The binder covered a surface of a DUF3291 domain-containing protein from Stappiaceae, formed mainly by helices and the neighboring strands. Aromatic and aliphatic side chains lay there among several charged ones.

Target sequence: MARYHVSVTGLRLKSWFHVVLFWRHAMPSYNQAREAEGNVLTDVLKREGVHHTLTVWESETAMKRFLYRGAHRKAIKTFPRIATGTTWSYGSDEIPSWPEALAQLEKHGRTYTAPG

Starting binder, a 68-residue minibinder: MSERERERERLRERLIEEKEELKEIAEDMEEDLKENGNGPNSKSLKTYLGNPESDIEEVQQLIDALDA

Modelled complex:
Amino acid sequence: MARYHVSVTGLRLKSWFHVVLFWRHAMPSYNQAREAEGNVLTDVLKREGVHHTLTVWESETAMKRFLYRGAHRKAIKTFPRIATGTTWSYGSDEIPSWPEALAQLEKHGRTYTAPG
Amino acid sequence: MSERERERERLRERLIEEKEELKEIAEDMEEDLKENGNGPNSKSLKTYLGNPESDIEEVQQLIDALDA
Repeated sequence: MARYHVSVTGLRLKSWFHVVLFWRHAMPSYNQAREAEGNVLTDVLKREGVHHTLTVWESETAMKRFLYRGAHRKAIKTFPRIATGTTWSYGSDEIPSWPEALAQLEKHGRTYTAPG
Repeated sequence: MSERERERERLRERLIEEKEELKEIAEDMEEDLKENGNGPNSKSLKTYLGNPESDIEEVQQLIDALDA
């Protein structure tokens, strides 16, 4: 049983005109994650035009409780319309560095399915 | 004024508006971090502020390119 559940994502906006809408959802989602029970780390990184999010959780259950509530629930519905991207989650005995998390995303990442 | 010049000016105005809205978002994020910066999950302060600032810088570069 891994000590942590890690989630790493990358989003590339479809157009510059989406950047404010992106942050209108991303900021509350980030704050929700930081405050969520079971969150160990919440971090963001922009690299080569891609907005990355890294969250580390005490359990997969804690992460799933966060995913489907509040601001992040709204973000899940909105982001596929304004961005393309990848996501990956995995068990880990250590809190990853950004290079480690990005390597996981590059190797195993799954593409978002656009709604509609 | 040509249609191309009008389109350029509309884009420039839109980019300025986007930049100002991003600055407001960055200020809100900074304020949130001050209120919660000593909390249990305050590890990523610089990275958090850097993401909106990077977008602001990129929008400014687009404005500069229109003015060149």

All structures and binding outcomes were model predictions, and experiments might show otherwise. Each mutant was made from, and compared with, the best design so far, called the template. Changes always refer to the binder, which met the target through two helices.

## Mutant 1

D32E and L33R altered the first helix, and S44A the second. Asp32 had hydrogen-bonded to target Asn31, Leu33 had no steady contact, and Ser44 had bonded to the backbone of target Thr42. The mutant was a poorer predicted binder, with no reliable pose. Alanine lacks serine's hydroxyl, which may have contributed.

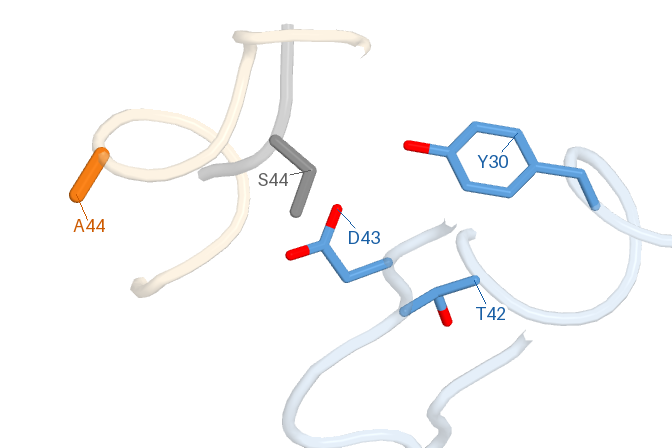
S44A near target Tyr30, Thr42 and Asp43, with the old side chain gray, the new one orange and target residues blue. The close-ups each come from a single predicted structure, whose polar contacts are dashed; the text goes by what most predictions agree on, which may be fewer bonds.

## Mutant 2

R14E, E18A and Y48F came next. Arg14 had rested on target Phe17, Glu18 had grazed the same area, and Tyr48 had lain against target Tyr30. Together the changes were computed to be unfavorable. The binder could not be placed with confidence, leaving the cause open.

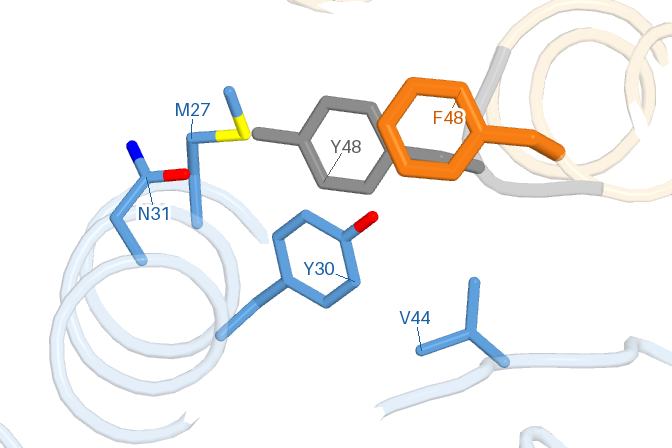
Y48F beside target Met27, Tyr30, Asn31 and Val44.

## Mutant 3

S54T, E58R and V59L all fell in the second helix. Ser54 had brushed target Lys46, Glu58 had formed a salt bridge with it, and Val59 had no lasting partner. This was a much poorer predicted binder, and its position was uncertain. Arginine near the lysine may have replaced attraction with repulsion.

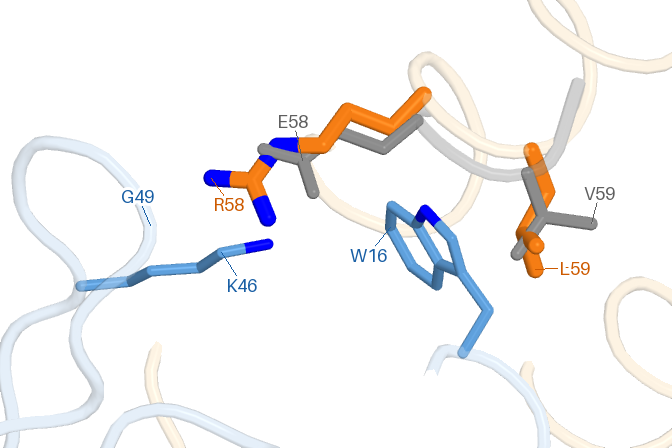
E58R and V59L near target Trp16 and Lys46.

## Mutant 4

L11H, R14L and E21A altered the first helix. Leu11 had lightly touched target Phe17 and Arg14 had packed against it, while Glu21 had met target Val20 and paired with target Arg24. The computed effect was unfavorable. No dependable pose emerged, although alanine could not have kept that salt bridge.

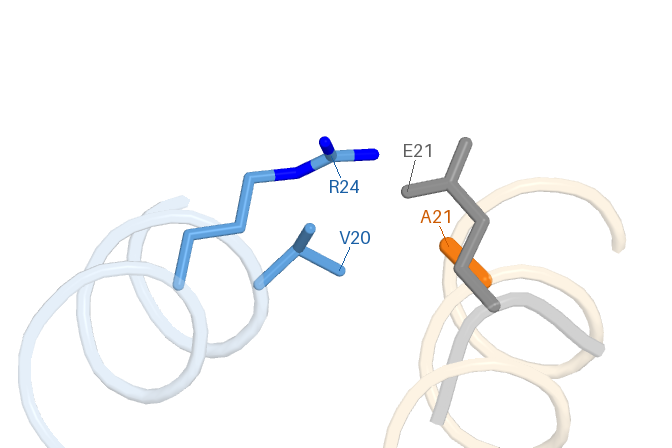
E21A opposite target Val20 and Arg24.

## Mutant 5

E18M, N41F and Y48L replaced two marginal residues, Glu18 near target Phe17 and Asn41 near target Val40, along with the tyrosine lying on target Tyr30. A poorer predicted binder resulted. Without a trustworthy pose, no contact could explain why.

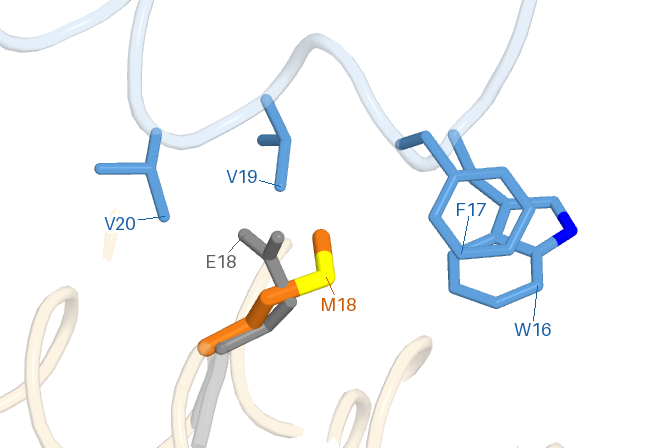
E18M near target Trp16, Phe17, Val19 and Val20.

## Mutant 6

N41D accompanied N51F and D55V. Asn41 had been peripheral, but Asn51 had touched target Trp23 and the strand from Val44 to Lys46. Asp55 had hydrogen-bonded to target Trp23 and His51 and formed a salt bridge with Lys46. The set was computed to be unfavorable, and the pose was unresolved. Valine can make none of those polar bonds, a plausible cost.

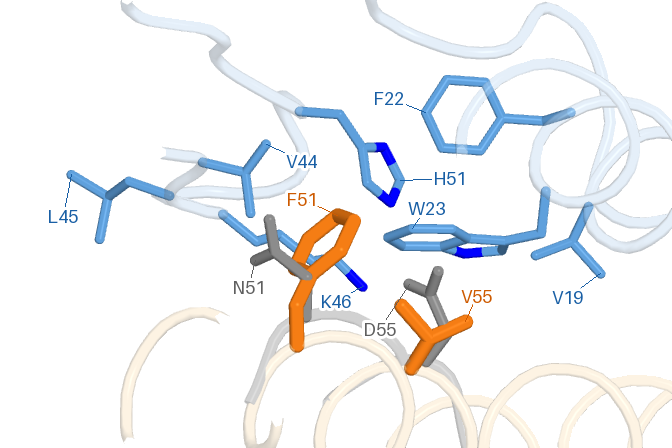
D55V and N51F around target Trp23, Lys46 and His51.

## Mutant 7

S44H, T47Y and S54Y put rings along the target's strand region. There Ser44 had bonded to target Thr42, Thr47 had packed on Val44 and Leu45, and Ser54 had skimmed Lys46. The mutant was a poorer predicted binder that lacked a convincing pose. Crowding at position 47 or 54 was one possibility.

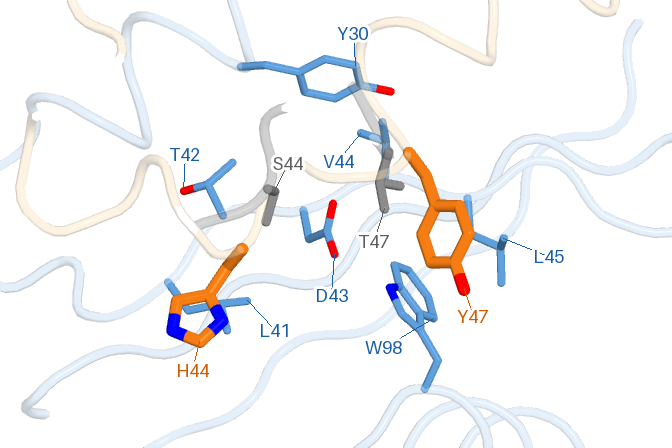
S44H and T47Y along target Thr42, Asp43, Val44 and Leu45.

## Mutant 8

D28W, N41W and T47K enlarged three side chains. Asp28 had contacted target Met27, Asn41 had grazed target Val40, and Thr47 had sat on target Val44 and Leu45. The combination was computed to be strongly unfavorable, with no credible placement. As in mutant 7, a larger residue at 47 may have fitted badly.

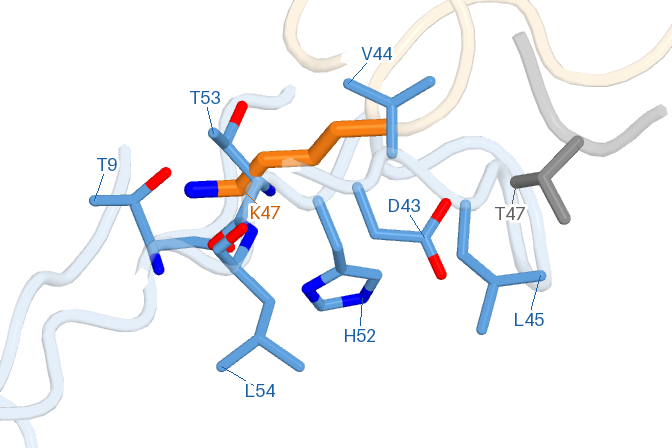
T47K near target Asp43, Val44 and Leu45.

## Mutant 9

M29F, Y48L and L62T changed residues that had packed on the target: Met29 on Trp23 and Met27, Tyr48 on Tyr30, and Leu62 on Trp16. The result was a far poorer predicted binder whose pose remained doubtful. A small, polar threonine may have covered target Trp16 less well.

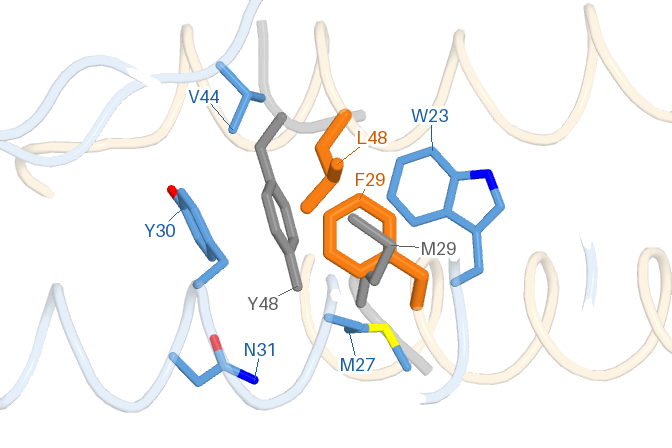
Y48L and M29F facing target Trp23, Met27 and Tyr30.

## Mutant 10

R14P, N41K and P52R were combined. Arg14 had leaned on target Phe17, Asn41 had hardly reached target Val40, and Pro52 had touched target Trp23. These changes were computed to be very unfavorable and gave no reliable complex. Proline lacks a backbone amide hydrogen and may have disrupted the first helix.

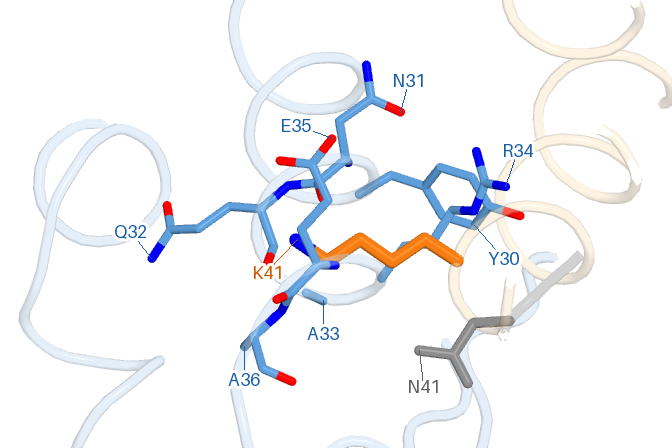
N41K near target Tyr30, Asn31 and Arg34.

## Mutant 11

Y48L, N51I and P52L altered the second helix. Tyr48 had packed on target Tyr30, Asn51 on target Trp23 and the adjoining strand, and Pro52 on Trp23. This mutant was a much better predicted binder and became the template.

Leu48 reached target Trp23, Met27, Tyr30 and Val44. Ile51 kept the asparagine's packing without its hydrogen bond to the target Lys46 backbone, and Leu52 stayed on Trp23. Aliphatic side chains probably suited this nonpolar patch, and removing proline may have steadied the helix. Y48L had also appeared in mutants 5 and 9, so its value could not be separated from its company.

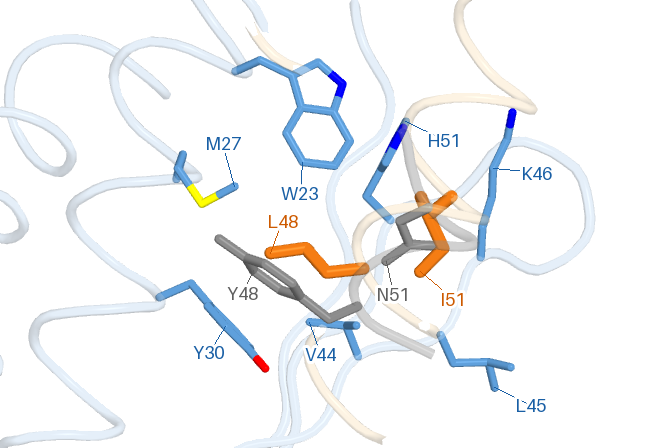
N51I and Y48L among target Trp23, Met27, Tyr30 and Val44.

## Mutant 12

E18D, L45F and D55I were made on the new template. Glu18 had packed on target Phe17 and Val20, Leu45 had brushed target Tyr30 and Arg34, and Asp55 had bonded to target Trp23, His51 and Lys46. A far poorer predicted binder emerged, with no dependable pose. Like mutant 6, it lacked the carboxylate at 55, which suggested that this polar network mattered.

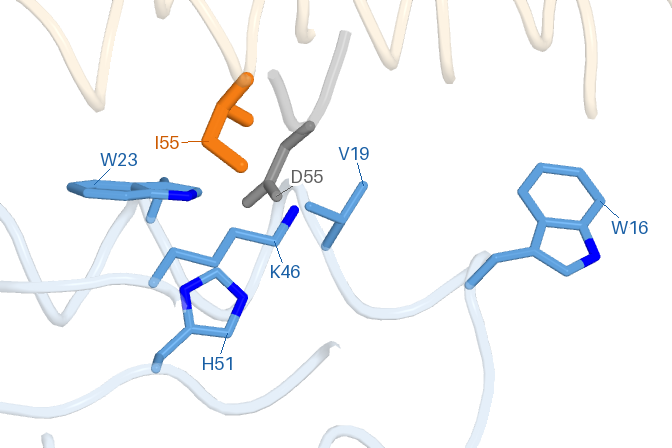
D55I near target Trp23, Lys46 and His51.

## Mutant 13

L11Y, S44T and L45K followed. Leu11 had packed on target Phe17, Ser44 had hydrogen-bonded to target Tyr30, and Leu45 had been marginal. Predicted binding was essentially unchanged, and the template was retained. Thr44 still bonded to Tyr30, Tyr11 only grazed Phe17, and Lys45 found no steady partner. Keeping the hydroxyl while altering peripheral positions apparently made little difference.

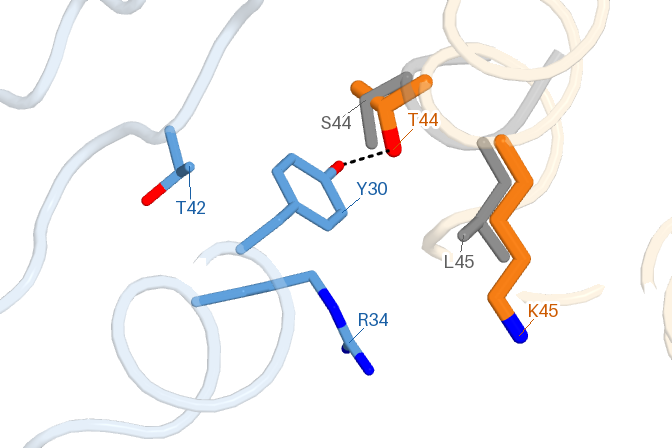
S44T and L45K near target Tyr30, Arg34 and Thr42.

## Mutant 14

S44W, I51V and E58W spanned the second helix. Ser44 had bonded to target Tyr30, Ile51 had touched target Trp23 and the strand, and Glu58 had packed on target Trp16 while pairing with Lys46. The changes were computed to be favorable, and all were carried into the next template.

Trp44 spread across target Tyr30, Arg34, Thr42, Asp43 and Val44, while Val51 retained only Trp23. Trp58 covered target Trp16 and Val19, and binder Leu11, Arg14 and Leu15 now met Trp16 too. The broad indole rings probably buried enough surface to outweigh the lost polar bonds, though neither was tested alone.

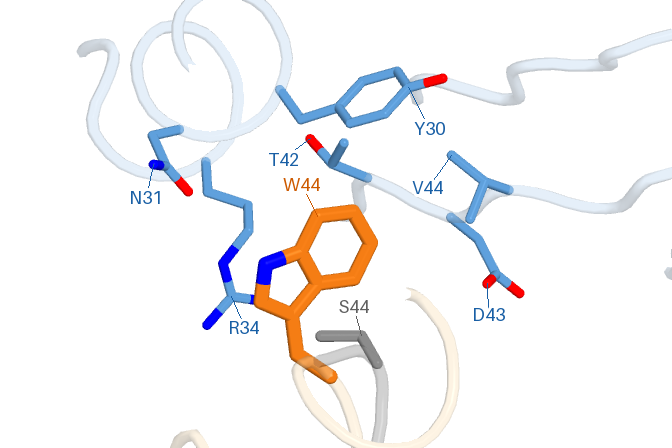
S44W against target Tyr30, Arg34, Thr42, Asp43 and Val44.

## Mutant 15

N41L, D55E and L62T replaced the asparagine bonded to target Arg34, the aspartate in the polar network, and the leucine on target Trp16. The computed effect was strongly unfavorable. Leu41 scarcely touched Arg34 and Thr62 lost contact. Glu55 preserved the bonds to target Trp23, His51 and Lys46, although binder Ser54 lost its bond to Lys46. The losses at 41 and 62 were plausible causes, the latter echoing mutant 9.

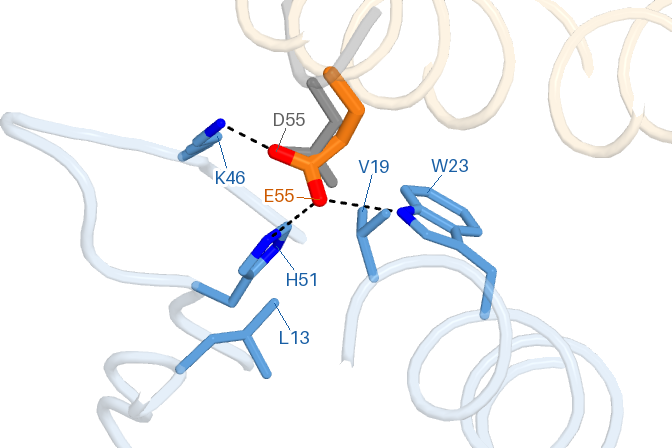
D55E among target Val19, Trp23, Lys46 and His51.

## Mutant 16

R14H, E21D and L48N altered residues that had packed on the target: Arg14 on Trp16 and Phe17, Glu21 on Val20, and Leu48 on Trp23 and Tyr30. The mutant was a much poorer predicted binder. Asp21 still met Val20, but His14 lost Phe17 and Asn48 lost Trp23. A polar amide probably suited the aromatic patch less well than leucine.

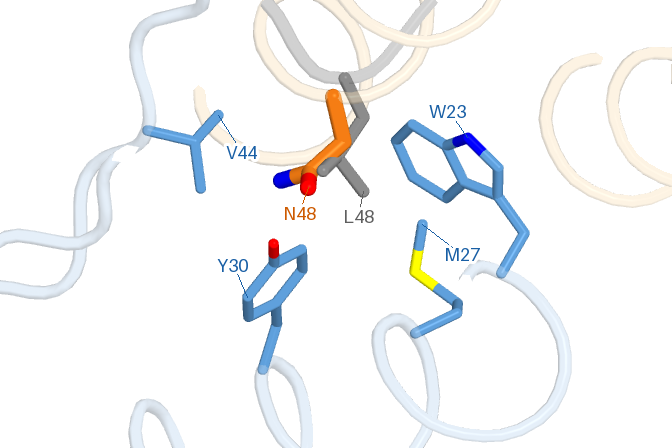
L48N near target Trp23, Met27, Tyr30 and Val44.

## Mutant 17

E21D, I25A and V59A shortened three side chains. Glu21 had contacted target Val20, Ile25 had lain on target Arg24, and Val59 had skimmed target Val19. This trimming was computed to be unfavorable. Ala59 touched target Trp16, but positions 21 and 25 lost their contacts and binder Met29 left target Trp23, suggesting a more loosely seated first helix.

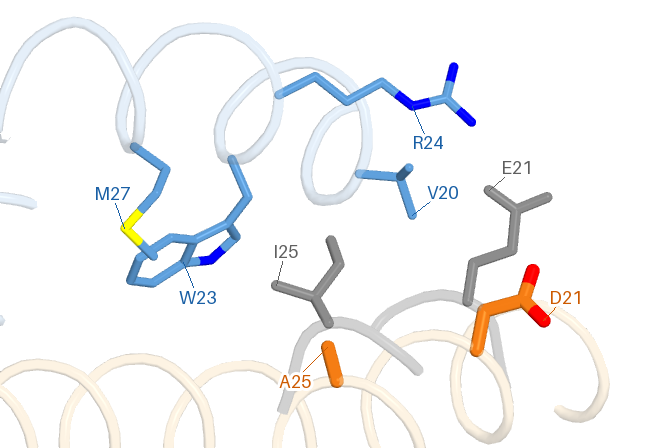
E21D and I25A opposite target Val20, Trp23 and Arg24.

## Mutant 18

I25R, V51I and L52K changed the isoleucine on target Arg24 and two residues on target Trp23. The result was a far poorer predicted binder in a different pose. Arg25 moved to target Trp16, Lys52 met Trp16 and Phe17, and Ile51 lost contact. Since mutant 11 had accommodated Ile51, the new positive charges were the likelier cause.

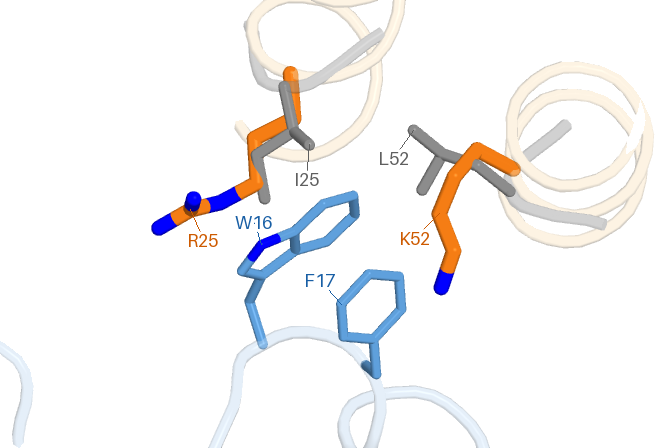
L52K and I25R with target Trp16 and Phe17.

## What the target wanted

Mutant 14 was the best design overall, a far better predicted binder than the start, with a confidently modelled interface. It carried S44W, Y48L, N51V, P52L and E58W.

Final binder: MSERERERERLRERLIEEKEELKEIAEDMEEDLKENGNGPNSKWLKTLLGVLESDIEWVQQLIDALDA

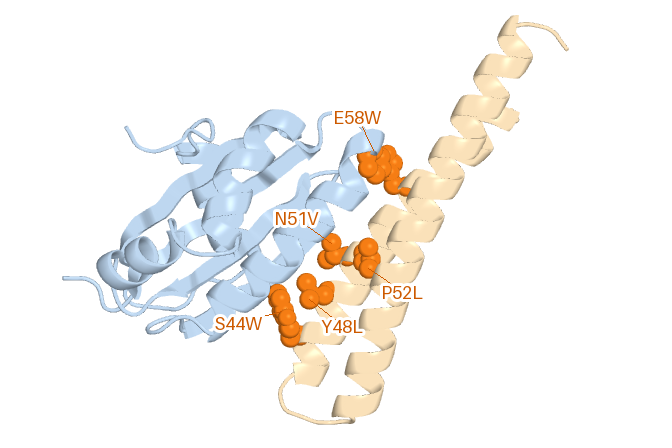
The final complex, with the target pale blue, the binder pale orange and side chains differing from the start as orange spheres.

The predictions favored nonpolar cover for target Trp23, supplied by binder Leu22, Met29, Leu48, Val51 and Leu52. On either side they favored large aromatics: Trp44 by target Tyr30 and the strand, and Trp58 beside Leu62 on target Trp16. The preferred design also kept Asp55 bonded to target Trp23, Lys46 and His51, Asn41 bonded to target Arg34, and long side chains at binder positions 14, 21 and 25.

Because changes came in groups, each preference remained an inference. The predictions argued against nonpolar residues at binder position 55, positive charges at 25, 52 or 58, small polar residues at 48 or 62, bulk at 47, and proline within the first helix.